Shaping a minibinder against UPF0301 protein Rru_A3059

The surface this binder covers on UPF0301 protein Rru_A3059, from Rhodospirillum rubrum, includes a largely nonpolar stretch of strands, neighbouring loops that carry charged side chains, and a hydrophobic patch where helices meet the sheet. The 81-residue minibinder lays its second helix along the strands and reaches the patch with the preceding loop. All structures and outcomes described here are predicted by a model, and none is measured in an experiment.

Target sequence: MPTLLQKHEGYLTGHCLVAMPGMGDPRFEGTVIYLCAHTAEGAMGIVINRELEEISFPDIVGQLGIQPTPFCDDVRVQFGGPVETGRGFVLHTSDYQNEGTLSVDDSMALTATLDVLRAIASGDGPMRVIMALGYAGWGAGQLDGELKGNVWLTVPADRQLVFETAVKDKYTTAMGRLGIDPRLLSENAGHA

Starting binder, which is the first lead: MSERYRRLYAALMEELERELEELDREFERRARRGGEANLDGDDPADSPYYQFFLRALKRQQRDRILERYDEILETLERLDQ

Co-folded model of the target and the binder:
């Protein structure tokens, strides 16, 4: 039986990257990044443990021409990463789909169109959402090289880590799922 | 594999090609427009990482098209018995 569809293996789409202590890039120290896409062409991810307190979701939808509603009041806004910090993405549960929705796996999706913001404001949005401004990006082979260099740990993502765990606890929770006490990875332990 | 099967298979492959060509054109249009949810008011036409997102989205839609045609081909093969 012929098959037209090919599957990809060895990439970490749908995983979280967890920054190793002492990774050396202050933009990413202490971060947990949800990988929305990872292919031979590069990778894209959303930081999920850095809130933006200076701008609210009602402010964002208002600036984009959408009337804020009480459904907007509980949506958290994250610093998604250092690239294009004015560009918005909604990381959400897969119960919402449209033509601009990238399905990451059976549980989670990423949407970059205004339609998802309108759906949230009308009460018809995804069950769980994170509004992200900006994102993390990697060129071809770049993330693969960083993984070989041990600057990231990886853990499968799930709804509990991404949506149910408090921002301040996500790093420790992710490390705990790997059985790792972050204090055991200190640069002072035999490095010098 | 009957002559009827061969004709239907050829017709399906022509239709698949047309669908994939339309997908290519749609994503070329999206790439030229840029994104909608940008607070800066400027929509950079050549953001390489946004173009990566669009390519990932296109690949996913292409895979859904191919899956549909795989299901059709499986049915056609069953009925050719």
């Amino acid at each position: 039986m012929p098959t037209l569809l090919q599957k990809h293996e060895g990439y970490l789409t749908g995983h979280c990257l967890v920054a190793m202590p002492g990774m050396g890039d202050p933009r990413f120290e202490g971060t947990v990044i949800y990988l929305c896409a990872h292919t031979a062409e590069g990778a894209m991810g959303i930081v999920i443990n850095r809130e933006l307190e200076e701008i609210s979701f009602p402010d964002i939808v208002g600036q984009l021409g959408i009337q804020p509603t009480p459904f907007c009041d509980d949506v958290r806004v994250q610093f998604g990463g250092p690239v294009e910090t004015g560009r918005g993405f909604v990381l959400h549960t897969s119960d919402y789909q449209n033509e601009g929705t990238l399905s990451v796996d059976d549980s989670m999706a990423l949407t970059a169109t205004l339609d998802v913001l309108r759906a949230i404001a009308s009460g018809d949005g995804p069950m769980r959402v994170i509004m992200a401004l900006g994102y993390a990006g990697w060129g071809a082979g770049q993330l693969d090289g960083e993984l070989k260099g041990n600057v990231w740990l990886t853990v499968p993502a799930d709804r509990q880590l991404v949506f149910e765990t408090a921002v301040k606890d996500k790093y420790t929770t992710a490390m705990g799922r790997l059985g790792i006490d972050p204090r055991l990875l200190s640069e002072n332990a035999g490095h010098a | 594999m009957s002559e009827r099967y061969r004709r239907l298979y050829a017709a399906l492959m022509e239709e698949l090609e047309r669908e994939l060509e339309e997908l290519d054109r749609e994503f070329e249009r999206r790439a030229r427009r840029g994104g909608e949810a940008n607070l800066d008011g400027d929509d950079p036409a050549d953001s390489p990482y946004y173009q990566f997102f669009l390519r990932a989205l296109k690949r996913q839609q292409r895979d859904r098209i191919l899956e549909r045609y795989d299901e059709i081909l499986e049915t056609l093969e069953r009925l050719d018995q």

What happens when Arg55His changes the binder's second helix? The mutant ranks worse than the starting design. Arg55 forms a salt bridge with target Glu41, and a shorter, mostly uncharged histidine probably cannot replace it. The model gives no reliable placement for the mutant, so its contacts are unknown.

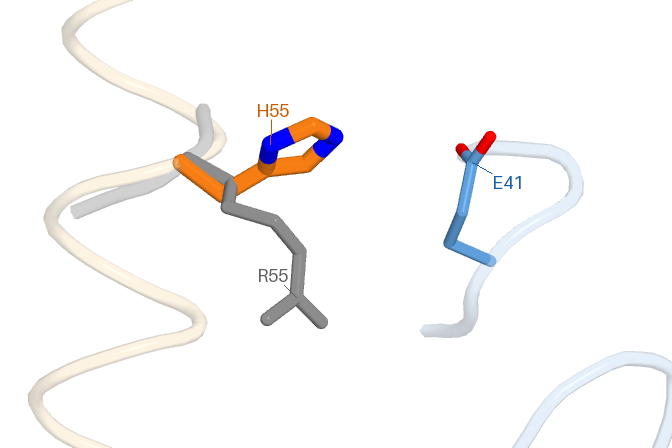
Arg55His beside target Glu41, with the old side chain in gray, the new one in orange and the target in blue. Each close-up shows one of several predicted models, with close polar atoms joined by dashes; the description keeps to bonds found in a majority of the models.

How does the binder fare with Leu39Val and Tyr50Met? It ranks far worse, and its position on the target is uncertain. In the current lead, loop residue Leu39 nestles against target Ile60, Gln63, Leu64, Gly86 and Leu133, while Tyr50 in the second helix rests on target Arg87. Valine may be too short for that patch, and methionine lacks a flat ring, but their effects cannot be separated.

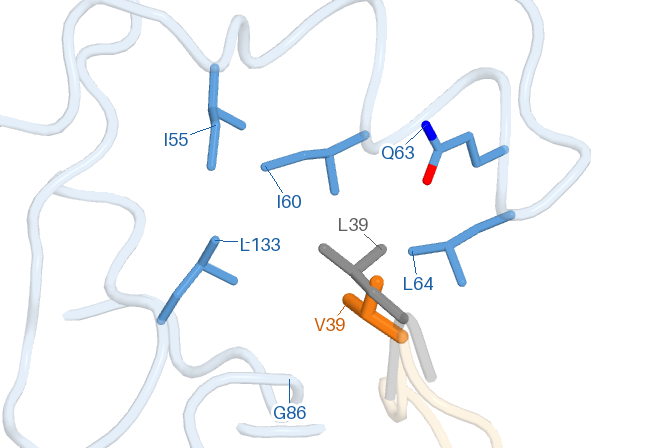
Leu39Val among target Ile55, Ile60, Gln63, Leu64, Gly86 and Leu133.

What about Asn38Gly with Tyr50Phe? This pair is expected to hurt. Binder Asn38 only grazes target Leu64, Gly86 and Arg87, and phenylalanine retains the ring that Tyr50 lays on Arg87. Glycine might loosen the loop, or the tyrosine hydroxyl might matter, but there is no dependable mutant structure to consult.

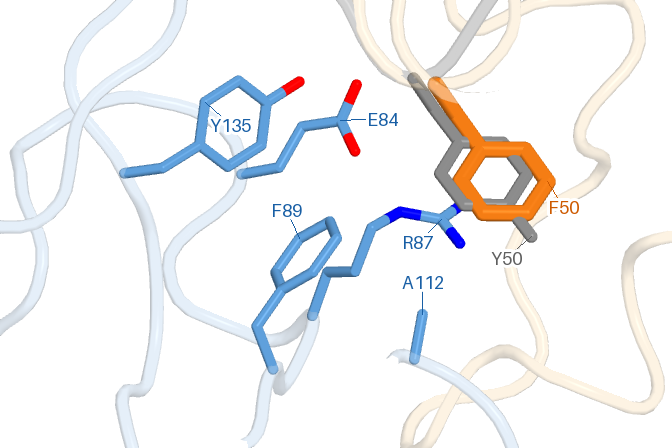
Tyr50Phe with target Glu84, Arg87, Phe89, Ala112 and Tyr135.

What do Ala56Val and Arg64Ala do in the second helix? Together they are predicted to strengthen binding, and the mutant becomes the current lead. Where Ala56 hardly reaches the target's Ala37 and Leu102, valine sits against both. Arg64Ala gives up a hydrogen bond to target Ser103. The fuller nonpolar packing plausibly outweighs that loss, though neither mutation is tested alone.

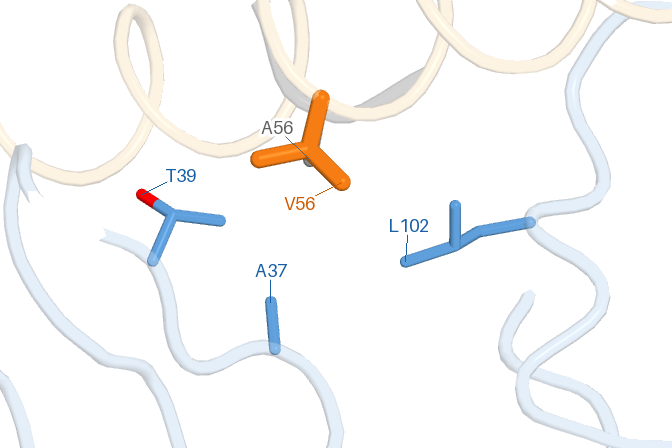
Ala56Val near target Ala37, Thr39 and Leu102.

How does the loop respond to Leu39Gln alone? By the model, this mutant is much less likely to bind than the current lead, and no clear binding arrangement emerges. Leu39 both covers the hydrophobic patch and shares a backbone hydrogen bond with target Gly86. Burying a polar amide beside target Ile60, Leu64 and Leu133 is probably costly.

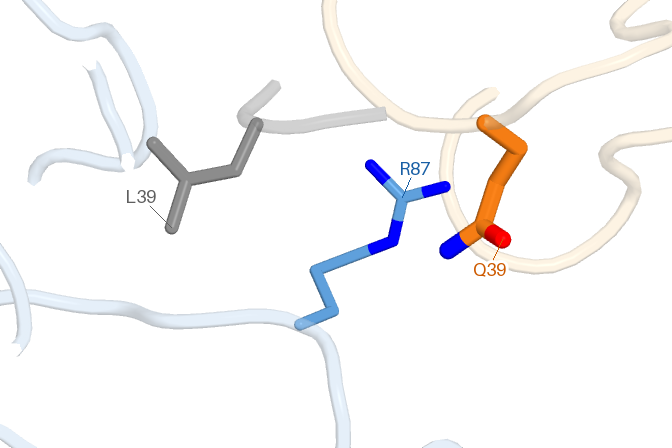
Leu39Gln and target Arg87, with the old binder laid onto the new pose.

What follows from combining Tyr49His, Phe53Tyr and Ala64Arg? The mutant ranks better and takes over as the current lead, keeping Val56. The restored Arg64 again hydrogen-bonds to target Ser103. His49 keeps the contacts with target Val83, Tyr135, Gly137 and Trp138, and Tyr53 those with target Met44, Phe89, Leu102, Leu110 and Ala112. Elsewhere, binder Ala37 gains a backbone hydrogen bond with target Ala112, and binder Tyr50 now meets target Phe89 and bonds through its backbone to target Tyr135. These additions may explain the gain, which cannot be assigned to one mutation.

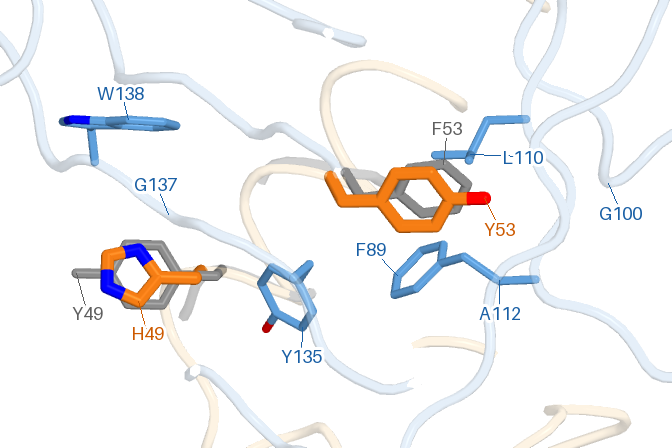
Phe53Tyr and Tyr49His with target Phe89, Gly100, Leu110, Ala112, Tyr135, Gly137 and Trp138.

What is the effect of Gln60Tyr in the second helix? It is predicted to weaken binding greatly. Gln60 lies against target Leu102 and Ser103 and hydrogen-bonds to the Ser103 backbone. A bulky ring probably cannot reproduce the fit of that slender amide, although the model cannot place the mutant with any confidence.

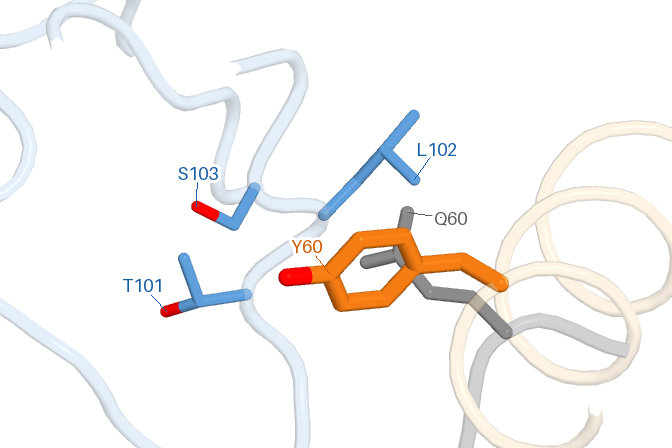
Gln60Tyr beside target Thr101, Leu102 and Ser103.

Where do Glu36Trp and Phe52Leu leave the design? It ranks far worse, with no trustworthy structure of the complex. In the current lead, loop residue Glu36 makes a salt bridge with target Arg87, and Phe52 in the second helix spreads over target Ala37, Glu41, Gly42, Ala43 and Met44. The lost charge, the bulk of tryptophan or the missing flat ring could each be responsible.

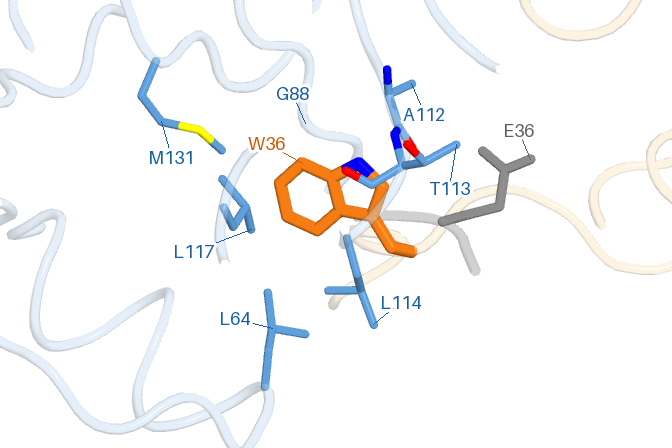
Glu36Trp with target Leu64, Gly88, Ala112, Thr113, Leu114, Leu117 and Met131.

How do Leu39His, Asp42Gln and Gln61His work together? They are expected to hurt badly. The binder shifts, His39 loses the hydrophobic patch, and binder Ala37 loses its backbone hydrogen bonds with target Gly88 and Ala112. Binder Asp42 only brushes target Arg87, and Gln42 holds no lasting contact, while His61 keeps Gln61's bond to the target Glu99 backbone. Despite new contacts with target Arg87 and Thr39, the loop seems to have lost its anchor, perhaps because histidine is too polar at position 39.

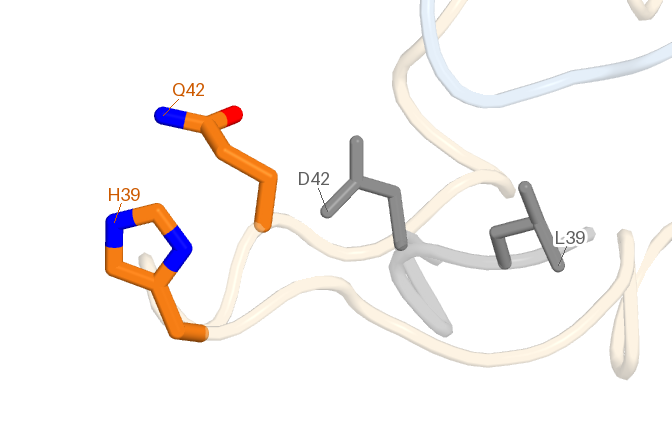
Leu39His and Asp42Gln, with the old binder laid onto the new pose.

What does Ala37Ile do in the binder's loop? This mutant is more likely to bind, by the model, and is carried forward as the current lead. Alanine rests only on target Gly88, whereas isoleucine also reaches target Ala112, Thr113, Leu114, Leu117 and Met131, with the backbone hydrogen bonds intact. Filling this mostly nonpolar hollow appears to outweigh losing His49's contacts with target Val83 and Trp138 and Tyr50's bond to target Tyr135.

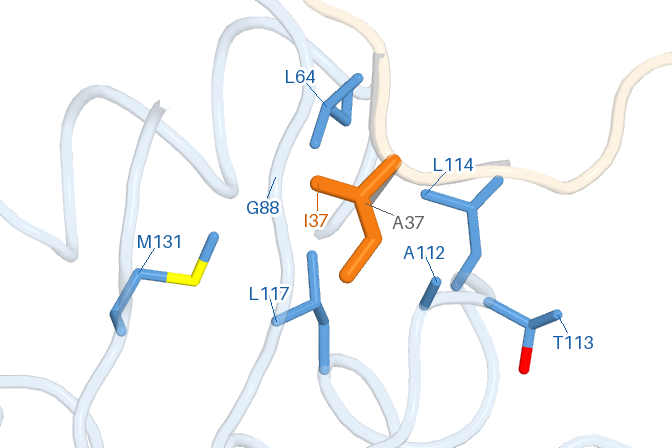
Ala37Ile among target Leu64, Gly88, Ala112, Thr113, Leu114, Leu117 and Met131.

What if the loop takes Leu39Phe and Asp42Val? The ranking is about the same, so the current lead stays. Phe39 keeps leucine's contacts except target Gln63. Val42 removes a negative charge near target Glu84 and bonds through its backbone to target Arg87, while binder Arg59 loses its salt bridge with target Glu41. The patch seems to accept a large nonpolar ring, though gains and losses may be cancelling.

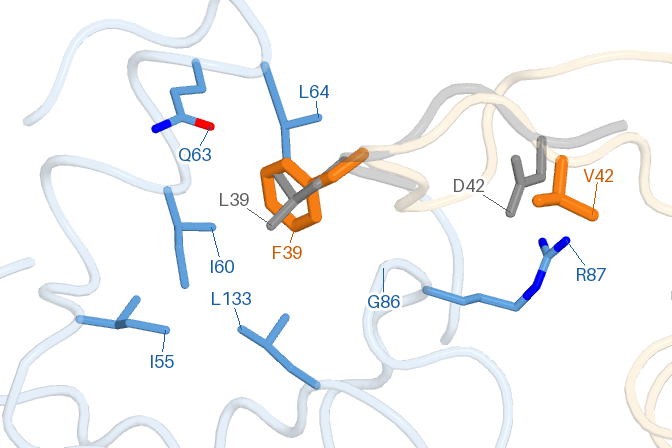
Leu39Phe and Asp42Val with target Ile55, Ile60, Gln63, Leu64, Gly86, Arg87 and Leu133.

How do Tyr53Met and Asp70Phe compare, both in the second helix? Predicted binding is essentially unchanged, and neither mutation is kept. Met53 still touches target Met44, Phe89 and Ala112, but lacks the contacts with Leu102 and Leu110 and the hydrogen bond to the Gly100 backbone that Tyr53 makes in the current lead. Phe70 stays on target Leu4 but drops the bond to its backbone and the contact with Thr3. New contacts, from binder His49 to the target Trp138 backbone and binder Phe52 to target Thr39, may compensate.

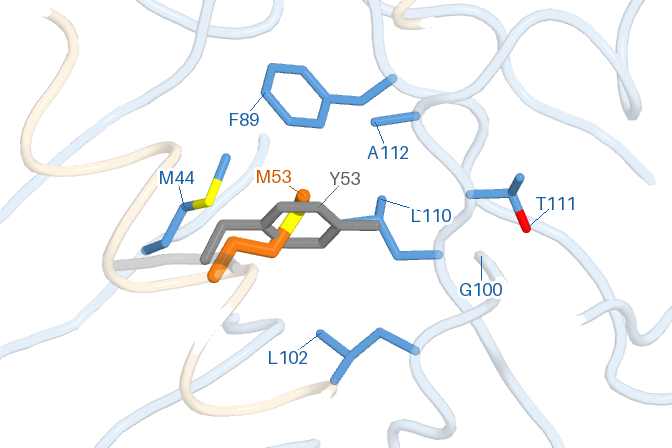
Tyr53Met among target Met44, Phe89, Gly100, Leu102, Leu110, Thr111 and Ala112.

What comes of Leu39Asp with Ser47Leu? The model predicts much weaker binding. Asp39 leaves the hydrophobic patch for a salt bridge with target Arg87, and the loop loses backbone-to-backbone bonds with target Ala112 and Leu114. Leu47 touches target Glu84 but cannot make serine's hydrogen bonds to Glu84 and Tyr135. Each mutation seems mismatched to its site, putting charge in a nonpolar place or hydrocarbon in a polar one.

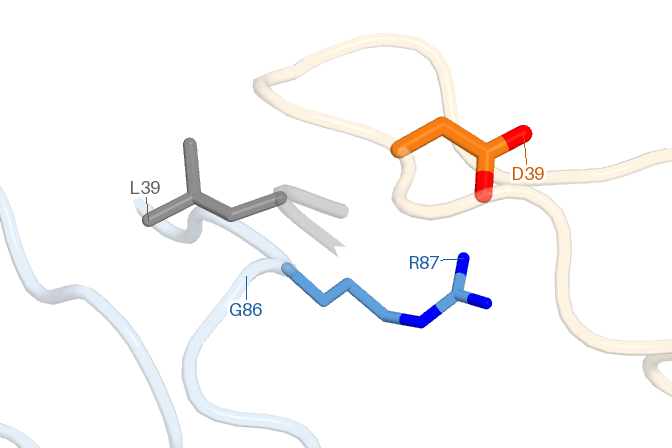
Leu39Asp with target Gly86 and Arg87, the old binder laid onto the new pose.

What does Gln60Asn do alone? It ranks worse than the current lead. Asparagine keeps the contact with target Leu102 and the bond to the Ser103 backbone, but no longer packs against Ser103. Binder Arg64, Arg59 and Ile37 also lose contacts with target Ser103, Glu41 and Met131, respectively. The shorter amide may force the helix to adjust.

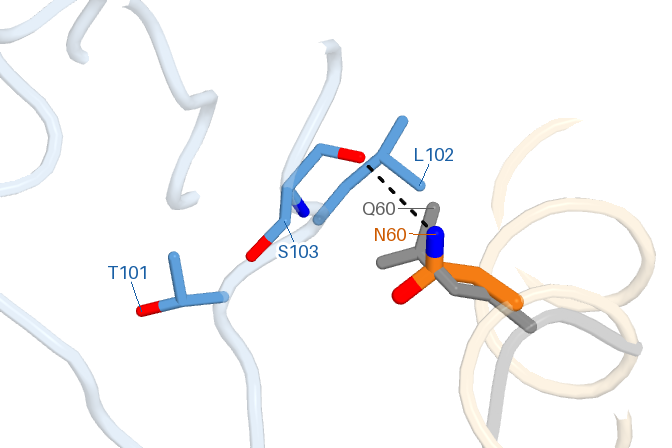
Gln60Asn beside target Thr101, Leu102 and Ser103.

And when Leu39Phe, Gln60Asn and Gln61His come together? The mutant ranks far worse. Phe39 misses target Gln63 and Asn60 loses packing on target Ser103, while His61 keeps the bond to the target Glu99 backbone and leans on that residue. Binder Ile37, His49 and Phe52 slip off target Met131, Gly137 and Ala37, respectively. Gln60Asn probably contributes, given its result alone, but the contacts do not clearly explain the larger drop.

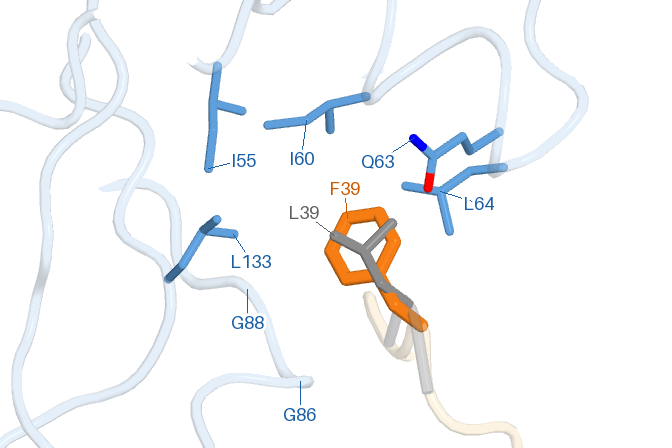
Leu39Phe with target Ile55, Ile60, Gln63, Leu64, Gly86, Gly88 and Leu133.

How does a mutant with Leu39Phe, Asp43Ser and Gln60Asn fare? It is far less likely to bind than the current lead, by the model. Phe39 no longer packs against target Gln63 or Gly86, nor Asn60 against target Ser103, though both keep their hydrogen bonds. In the loop, Ser43 bonds through its backbone to target Arg87, which Asp43 scarcely reaches. Binder Asn38, Asp42 and Ser47 also engage Arg87, while Tyr50 leaves it and Ile37 loses target Met131. The new contacts apparently do not repay the lost packing.

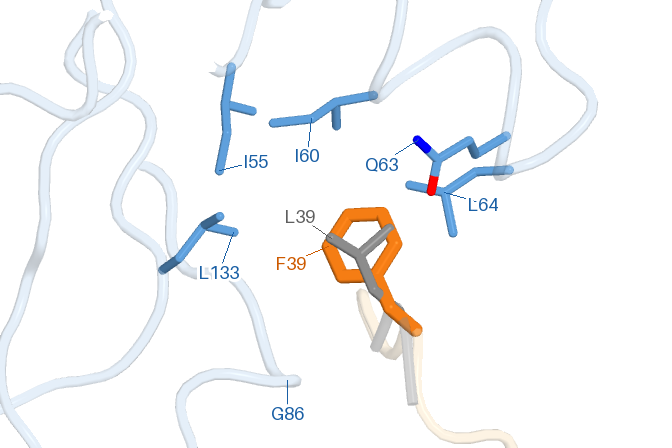
Leu39Phe with target Ile55, Ile60, Gln63, Leu64, Gly86 and Leu133.

The best design overall carries Ala37Ile, Tyr49His, Phe53Tyr and Ala56Val. It ranks far better than the start, and its predicted interface is moderately confident.

Final sequence: MSERYRRLYAALMEELERELEELDREFERRARRGGEINLDGDDPADSPHYQFYLRVLKRQQRDRILERYDEILETLERLDQ

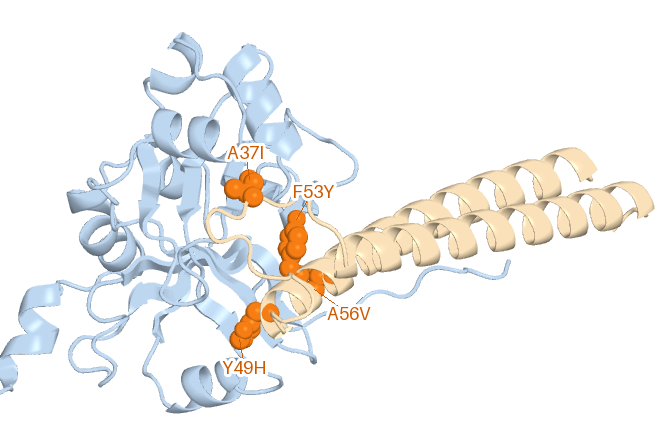
The whole final complex, with the target in pale blue, the binder in pale orange and the side chains that differ from the start as orange spheres.

The predictions favor a binder loop anchored by sizeable nonpolar side chains and by backbone hydrogen bonds to target Gly86, Gly88, Ala112 and Leu114. Isoleucine at binder position 37, the only gain traced to a single mutation, fills the hollow by target Leu114, Leu117 and Met131. Leucine suits position 39, against target Ile60, Leu64 and Leu133. Phenylalanine there holds level in one combination but ranks far worse in those containing Gln60Asn.

Along the binder's second helix, the favored design has aromatic rings at 52 and 53 and valine at 56 covering the target's strands, although methionine at 53 is tolerated in one pairing. Glutamine at 60 is preferred over both asparagine and tyrosine. Polar partners line the edges, with binder Arg55 and Arg59 meeting target Glu41, binder Arg64 meeting target Ser103, and loop residue Ser47 meeting target Glu84 and Tyr135.

The predictions argue against polar or charged side chains at binder position 39, resizing Gln60, and trading Arg55 for histidine. They also suggest caution in shortening Leu39 or replacing Glu36, Asn38, Ser47, Tyr50 or Phe52, though that evidence comes only from combined mutations.